Biochemist: What surface of the target does this minibinder cover?

Structural biologist: A patch of loops and strand edges on a T9SS type A sorting domain-containing protein from a Chitinophagaceae bacterium. Structures and binding effects here are a model's predictions, presumably reasonable guesses, and none is measured.

Biochemist: Here are the sequences.

Target: MKKLYFILIFSVGITFTNFAQTKSPATAGDPIVKPVKFYPNPATTVINFDLQQVLNKSYVFQVYNFIGNKVFELKSPSSKFSINLQDFFRGVYIYQIRDITNGKIIVSGKFQVVK

Starting binder: DIEYLEKQFKEAEKLFKEFMKEVEKRGGKDGDESDERELRYLKETIKKLRERLEMIKSADEEEKQMLMIKFLSMVVELIDLIREAIEELEEKDD

Folding the sequences together gives this model.
């Protein structure tokens, strides 16, 4: 029982780590130490972001649609902010926080818009 | 199959035209800016996908297969999203 239980835990952990779409793309010197909170998900008319930390002024928040087209941008976001989704089409979106001085993606995630 | 991809993409374009007609029928009298932004979003999305389809046609055979699979996935999702949007407009009339 214990050996089988350990195998299942390791398999699940390895699977999440091996996805290229994990939330840990950074290599060395990653400045992000807390997970980004966002709600509701799915969202209808508004989605709230709580970055749980103050970000560098050189950071930009960007949202991309399912084909990779940028649909929203907020430069130097505060630690908490909201996005009006009334003009967003339904579907899955990817957010990214990026350092504009070097183009590095600091963190990313997905949220869904439903109508 | 490039022909299959083109067929599916033409279906997405057809559905977009249906959605546009439904929006014009229902929203044009009240001046709905949200509907206009959705139409602009879909038109731009379709334009971007059309450009990608042309690039796939000229891609190396080794890369072409993966690009075709990704493209088909995007077109199928677009079709489904537009169909849902049309259905929601029809439900609002009830």

The first design has T45→V, in the binder's second helix. How does it fare?

Structural biologist: It gives a predicted gain and becomes the current lead. Valine lies against target F66 and I67 as threonine does, but replaces a hydroxyl with a methyl, which probably suits these nonpolar neighbors. The binder also shifts, and its E38 gains a salt bridge to target R90.

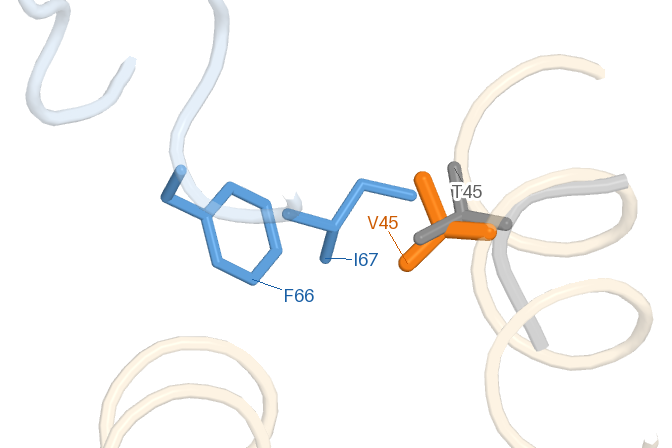
T45→V beside target F66 and I67, with the old side chain gray, the new one orange and the target blue. Dashes in these pictures mark polar contacts in a single prediction; a bond that most other predictions lack is treated as absent in the text.

Biochemist: What about I69→M with L81→R, both in the third helix?

Structural biologist: The modelled interaction gets weaker. Binder position 69 makes no steady contact either way. L81 rests on target F66, R90 and G91, whereas arginine loses F66 and puts a positive charge near R90, a plausible cost.

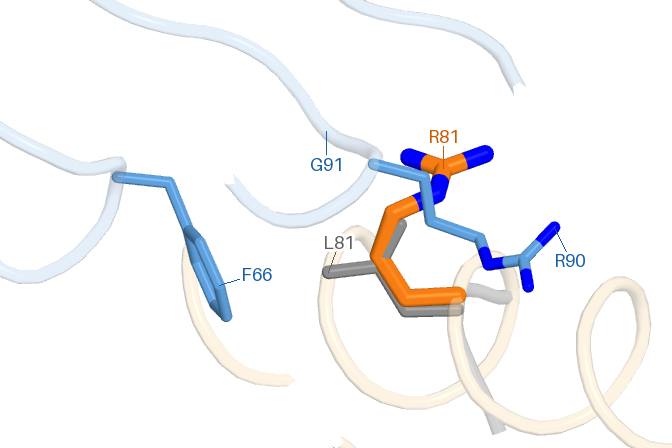
L81→R with target F66, R90 and G91.

Biochemist: And Y41→V with E77→F?

Structural biologist: A large predicted loss, with no reliable pose. In the current lead, Y41 hydrogen-bonds to target N65 and leans on F89, while E77 lies against target F66. Valine cannot make that bond, but either substitution could be responsible.

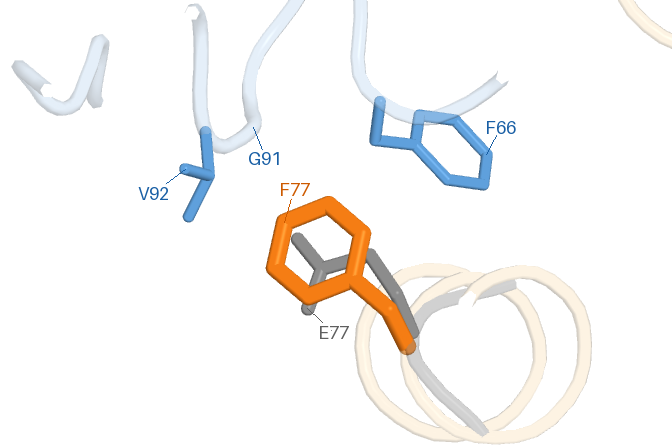
E77→F overlaid on the earlier pose, near target F66, G91 and V92.

Biochemist: How does R37→W with E77→P do?

Structural biologist: The calculation strongly disfavors it and finds no convincing placement. Binder R37 forms a salt bridge and a backbone hydrogen bond with target D87. Tryptophan lacks the charge, and proline may distort the third helix.

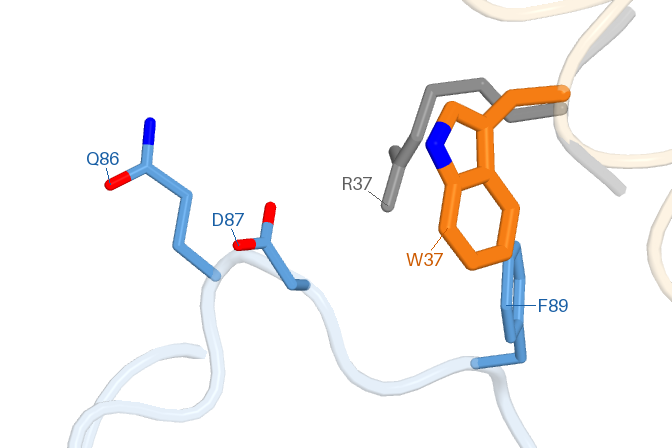
R37→W overlaid on the earlier pose, near target Q86, D87 and F89.

Biochemist: Take K48→Y with E84→D.

Structural biologist: The prediction is essentially unchanged, so the current lead stays. Lysine touches target I67 and N69, tyrosine only I67, and either acid at binder position 84 just grazes target R90. Binder L49 and R52 lose their contacts with I67 at no evident net cost.

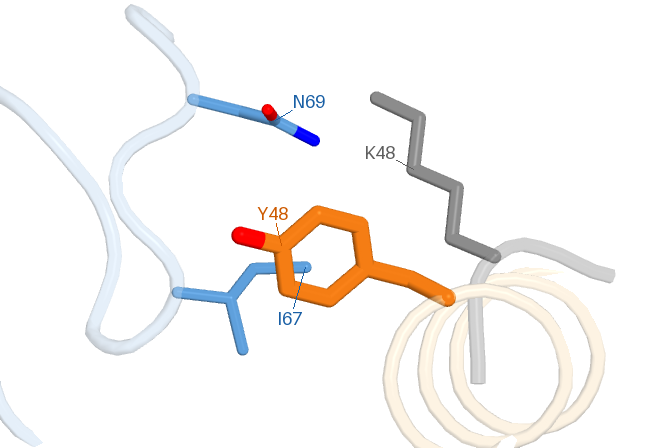
K48→Y beside target I67 and N69.

Biochemist: What happens with E38→D and L78→R?

Structural biologist: The modelled interaction gets much weaker, and the pose becomes uncertain. Binder E38 lies on target F89 and pairs with R90, which aspartate may be too short to do. Binder L78 meets target F66, where arginine would put a charge into a hydrophobic contact.

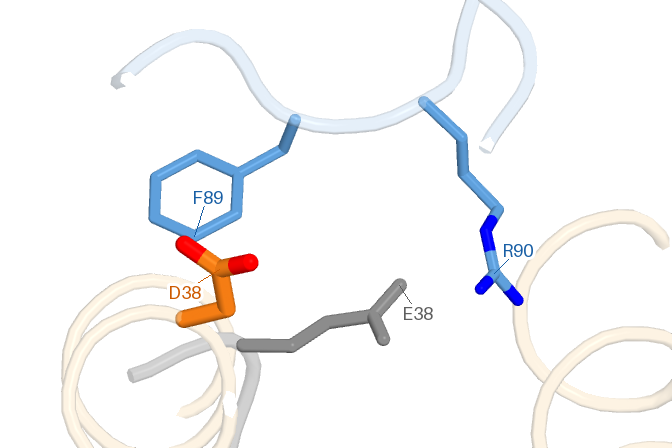
E38→D overlaid on the earlier pose, near target F89 and R90.

Biochemist: And Y41→I with E88→Y?

Structural biologist: This design is heavily disfavored, with no dependable pose. Isoleucine cannot supply Y41's hydrogen bond to target N65, and tyrosine cannot replace E88's salt bridge to target R90. Their separate costs are unknown.

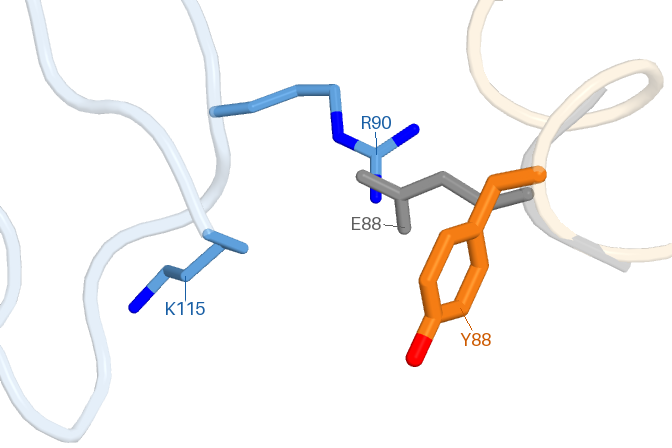
E88→Y overlaid on the earlier pose, near target R90 and K115.

Biochemist: What does E77→G do alone?

Structural biologist: It causes a large predicted loss, and the model cannot place the binder with confidence. Glycine removes the side chain lying against target F66 and tends to loosen helices; either could explain it. This design shows that position 77 matters by itself.

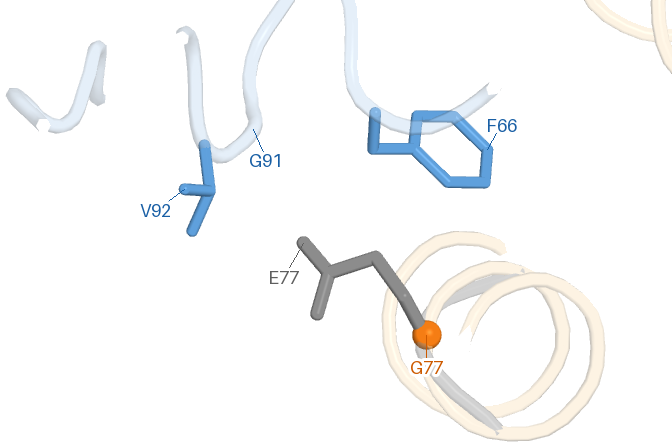
E77→G overlaid on the earlier pose, near target F66, G91 and V92.

Biochemist: How about R37→D with E84→R?

Structural biologist: The calculation disfavors it. Aspartate keeps the contact with target F89 but loses both of R37's bonds to D87, and may repel that acid. Binder R84 only brushes target R90, Q112 and V114, apparently offering little in return.

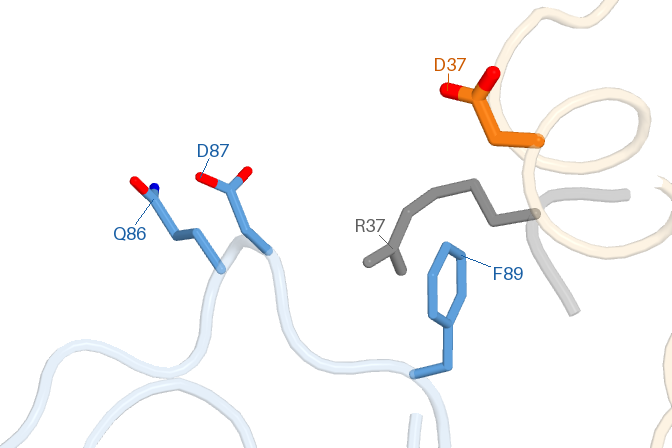
R37→D with target Q86, D87 and F89.

Biochemist: And M74→Q with E77→D?

Structural biologist: That is a predicted loss. Binder position 74 still touches target I67, and 77 still touches F66, so the contacts don't explain it. A more polar residue at 74 or a shorter one at 77 may cover those hydrophobic groups less well.

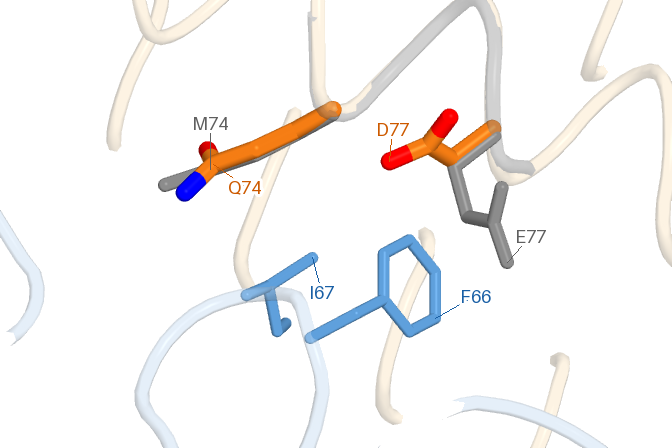
M74→Q and E77→D by target F66 and I67, with the old binder overlaid on the new pose.

Biochemist: What comes of K48→L with E88→R?

Structural biologist: A weaker modelled interaction. Leucine keeps target I67 but loses N69. At binder position 88, the salt bridge to target R90 gives way to two positive charges close together, a likely penalty.

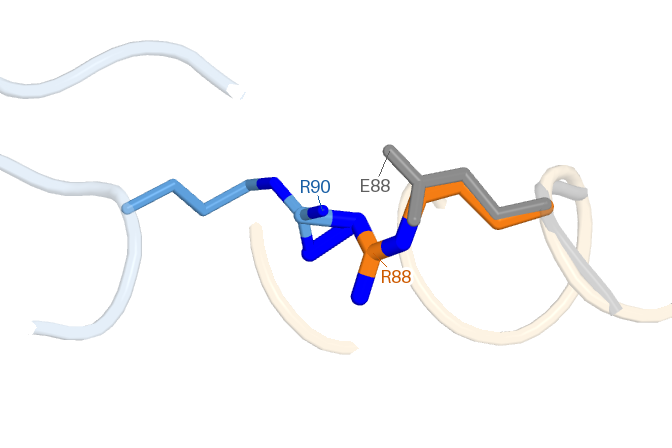
E88→R facing target R90, with the old binder overlaid on the new pose.

Biochemist: How about K70→E with L81→I?

Structural biologist: The calculation strongly favors it, making it the current lead. Binder position 70 has no steady contact before or after, and isoleucine meets target F66, R90 and G91 just as leucine does. The binder shifts: its E77 now touches target V92 and hydrogen-bonds to that backbone, while its R37 loses the salt bridge to D87. Isoleucine's branching may seat the helix better, but neither substitution is isolated. The V92 bond also appears in the disfavored L81→R design, so it guarantees nothing.

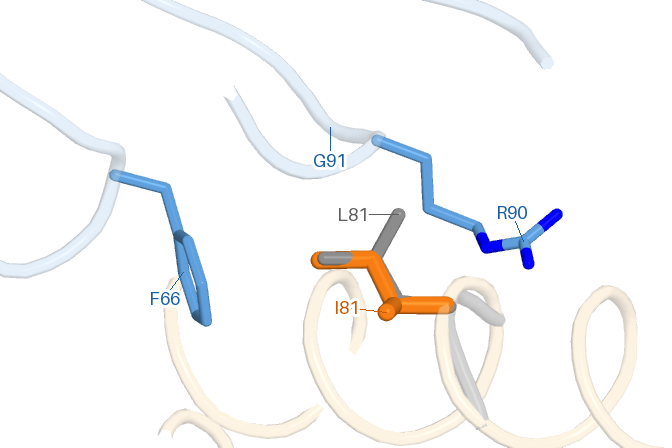
L81→I against target F66, R90 and G91, with the old binder overlaid on the new pose.

Biochemist: What about K48→L with E84→R?

Structural biologist: The predicted loss is large. K48 rests on target I67, whereas leucine only skims I67 and N69. Position 84 remains marginal, though arginine there brings positive charge toward target R90. Such small contact changes don't account for the size of the drop.

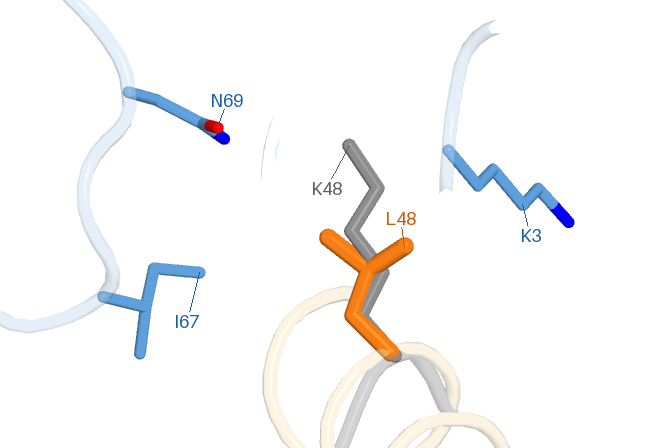
K48→L near target K3, I67 and N69, with the old binder overlaid on the new pose.

Biochemist: And I69→T with E88→D?

Structural biologist: The modelled interaction gets stronger, and this becomes the current lead. Binder position 69 still has no steady partner, and aspartate preserves the salt bridge to target R90. The shorter acid may suit the shifted pose, but the contacts leave the cause open.

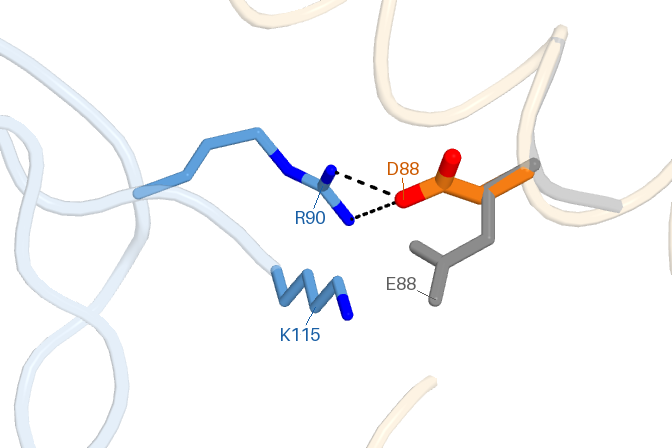
E88→D near target R90 and K115, with the old binder overlaid on the new pose.

Biochemist: What do E38→F and L49→E do?

Structural biologist: They are strongly disfavored by the calculation. Phenylalanine lies against target F89 and R90 but cannot form E38's salt bridge. Glutamate hardly reaches target I67, which L49 covers. Binder V45 also loses target F66, and binder K48 and R52 lose I67, suggesting that the second helix's hydrophobic fit suffers.

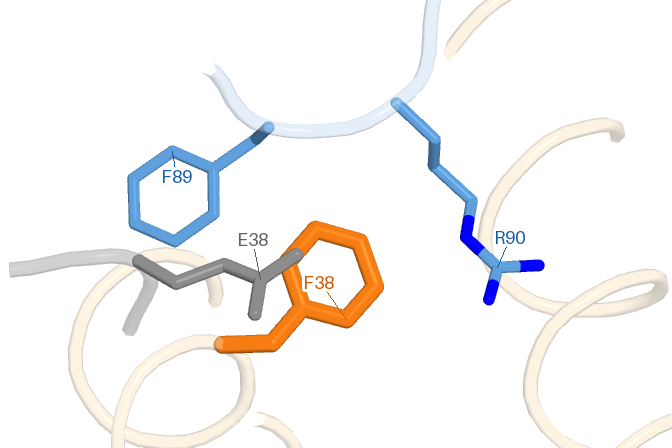
E38→F with target F89 and R90.

Biochemist: And R52→K?

Structural biologist: There is no appreciable predicted change, so the current lead stands. Arginine hydrogen-bonds to the backbone of target I67, while lysine finds no steady contact. That bond appears dispensable.

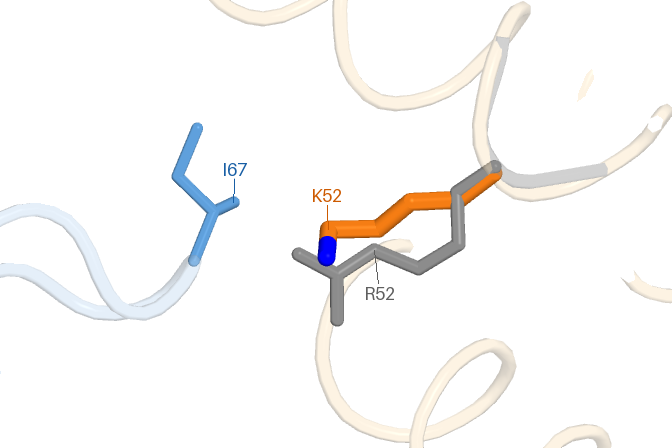
R52→K near target I67, with the old binder overlaid on the new pose.

Biochemist: Which design is best overall?

Structural biologist: The one carrying T45→V, I69→T, K70→E, L81→I and E88→D. It shows a large predicted gain over the start, with a confidently modelled interface.

Its sequence is: DIEYLEKQFKEAEKLFKEFMKEVEKRGGKDGDESDERELRYLKEVIKKLRERLEMIKSADEEEKQMLMTEFLSMVVELIDIIREAIEDLEEKDD

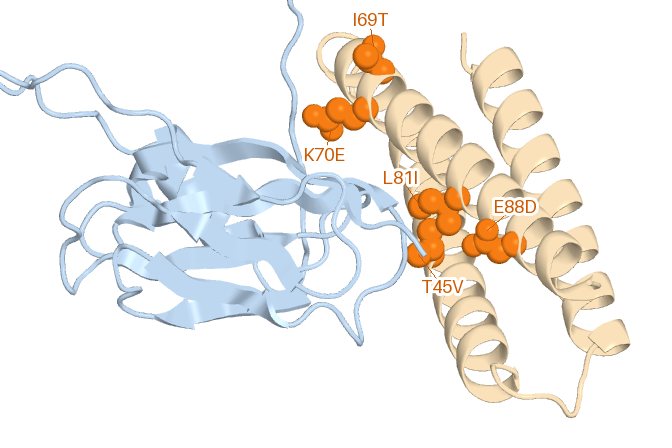
The final complex, with the target pale blue, the binder pale orange and the substituted side chains as orange spheres.

Biochemist: So what does this target want from a binder?

Structural biologist: The predictions favor nonpolar side chains around target F66 and I67, supplied by binder V45, L49, M74, L78 and I81. They favor keeping binder E77, which spans target F66 and V92, and acids at 38 and 88 to pair with target R90. Binder Y41 and R37 lie on target F89 while hydrogen-bonding to N65 and the D87 backbone, respectively. Binder position 52 tolerates lysine.

They disfavor glycine at 77 and designs that place positive charge near target R90, put charges at 49 or 78, or swap Y41 for a smaller aliphatic residue. Apart from glycine at 77, those warnings rest on paired substitutions, so each position's share remains an inference.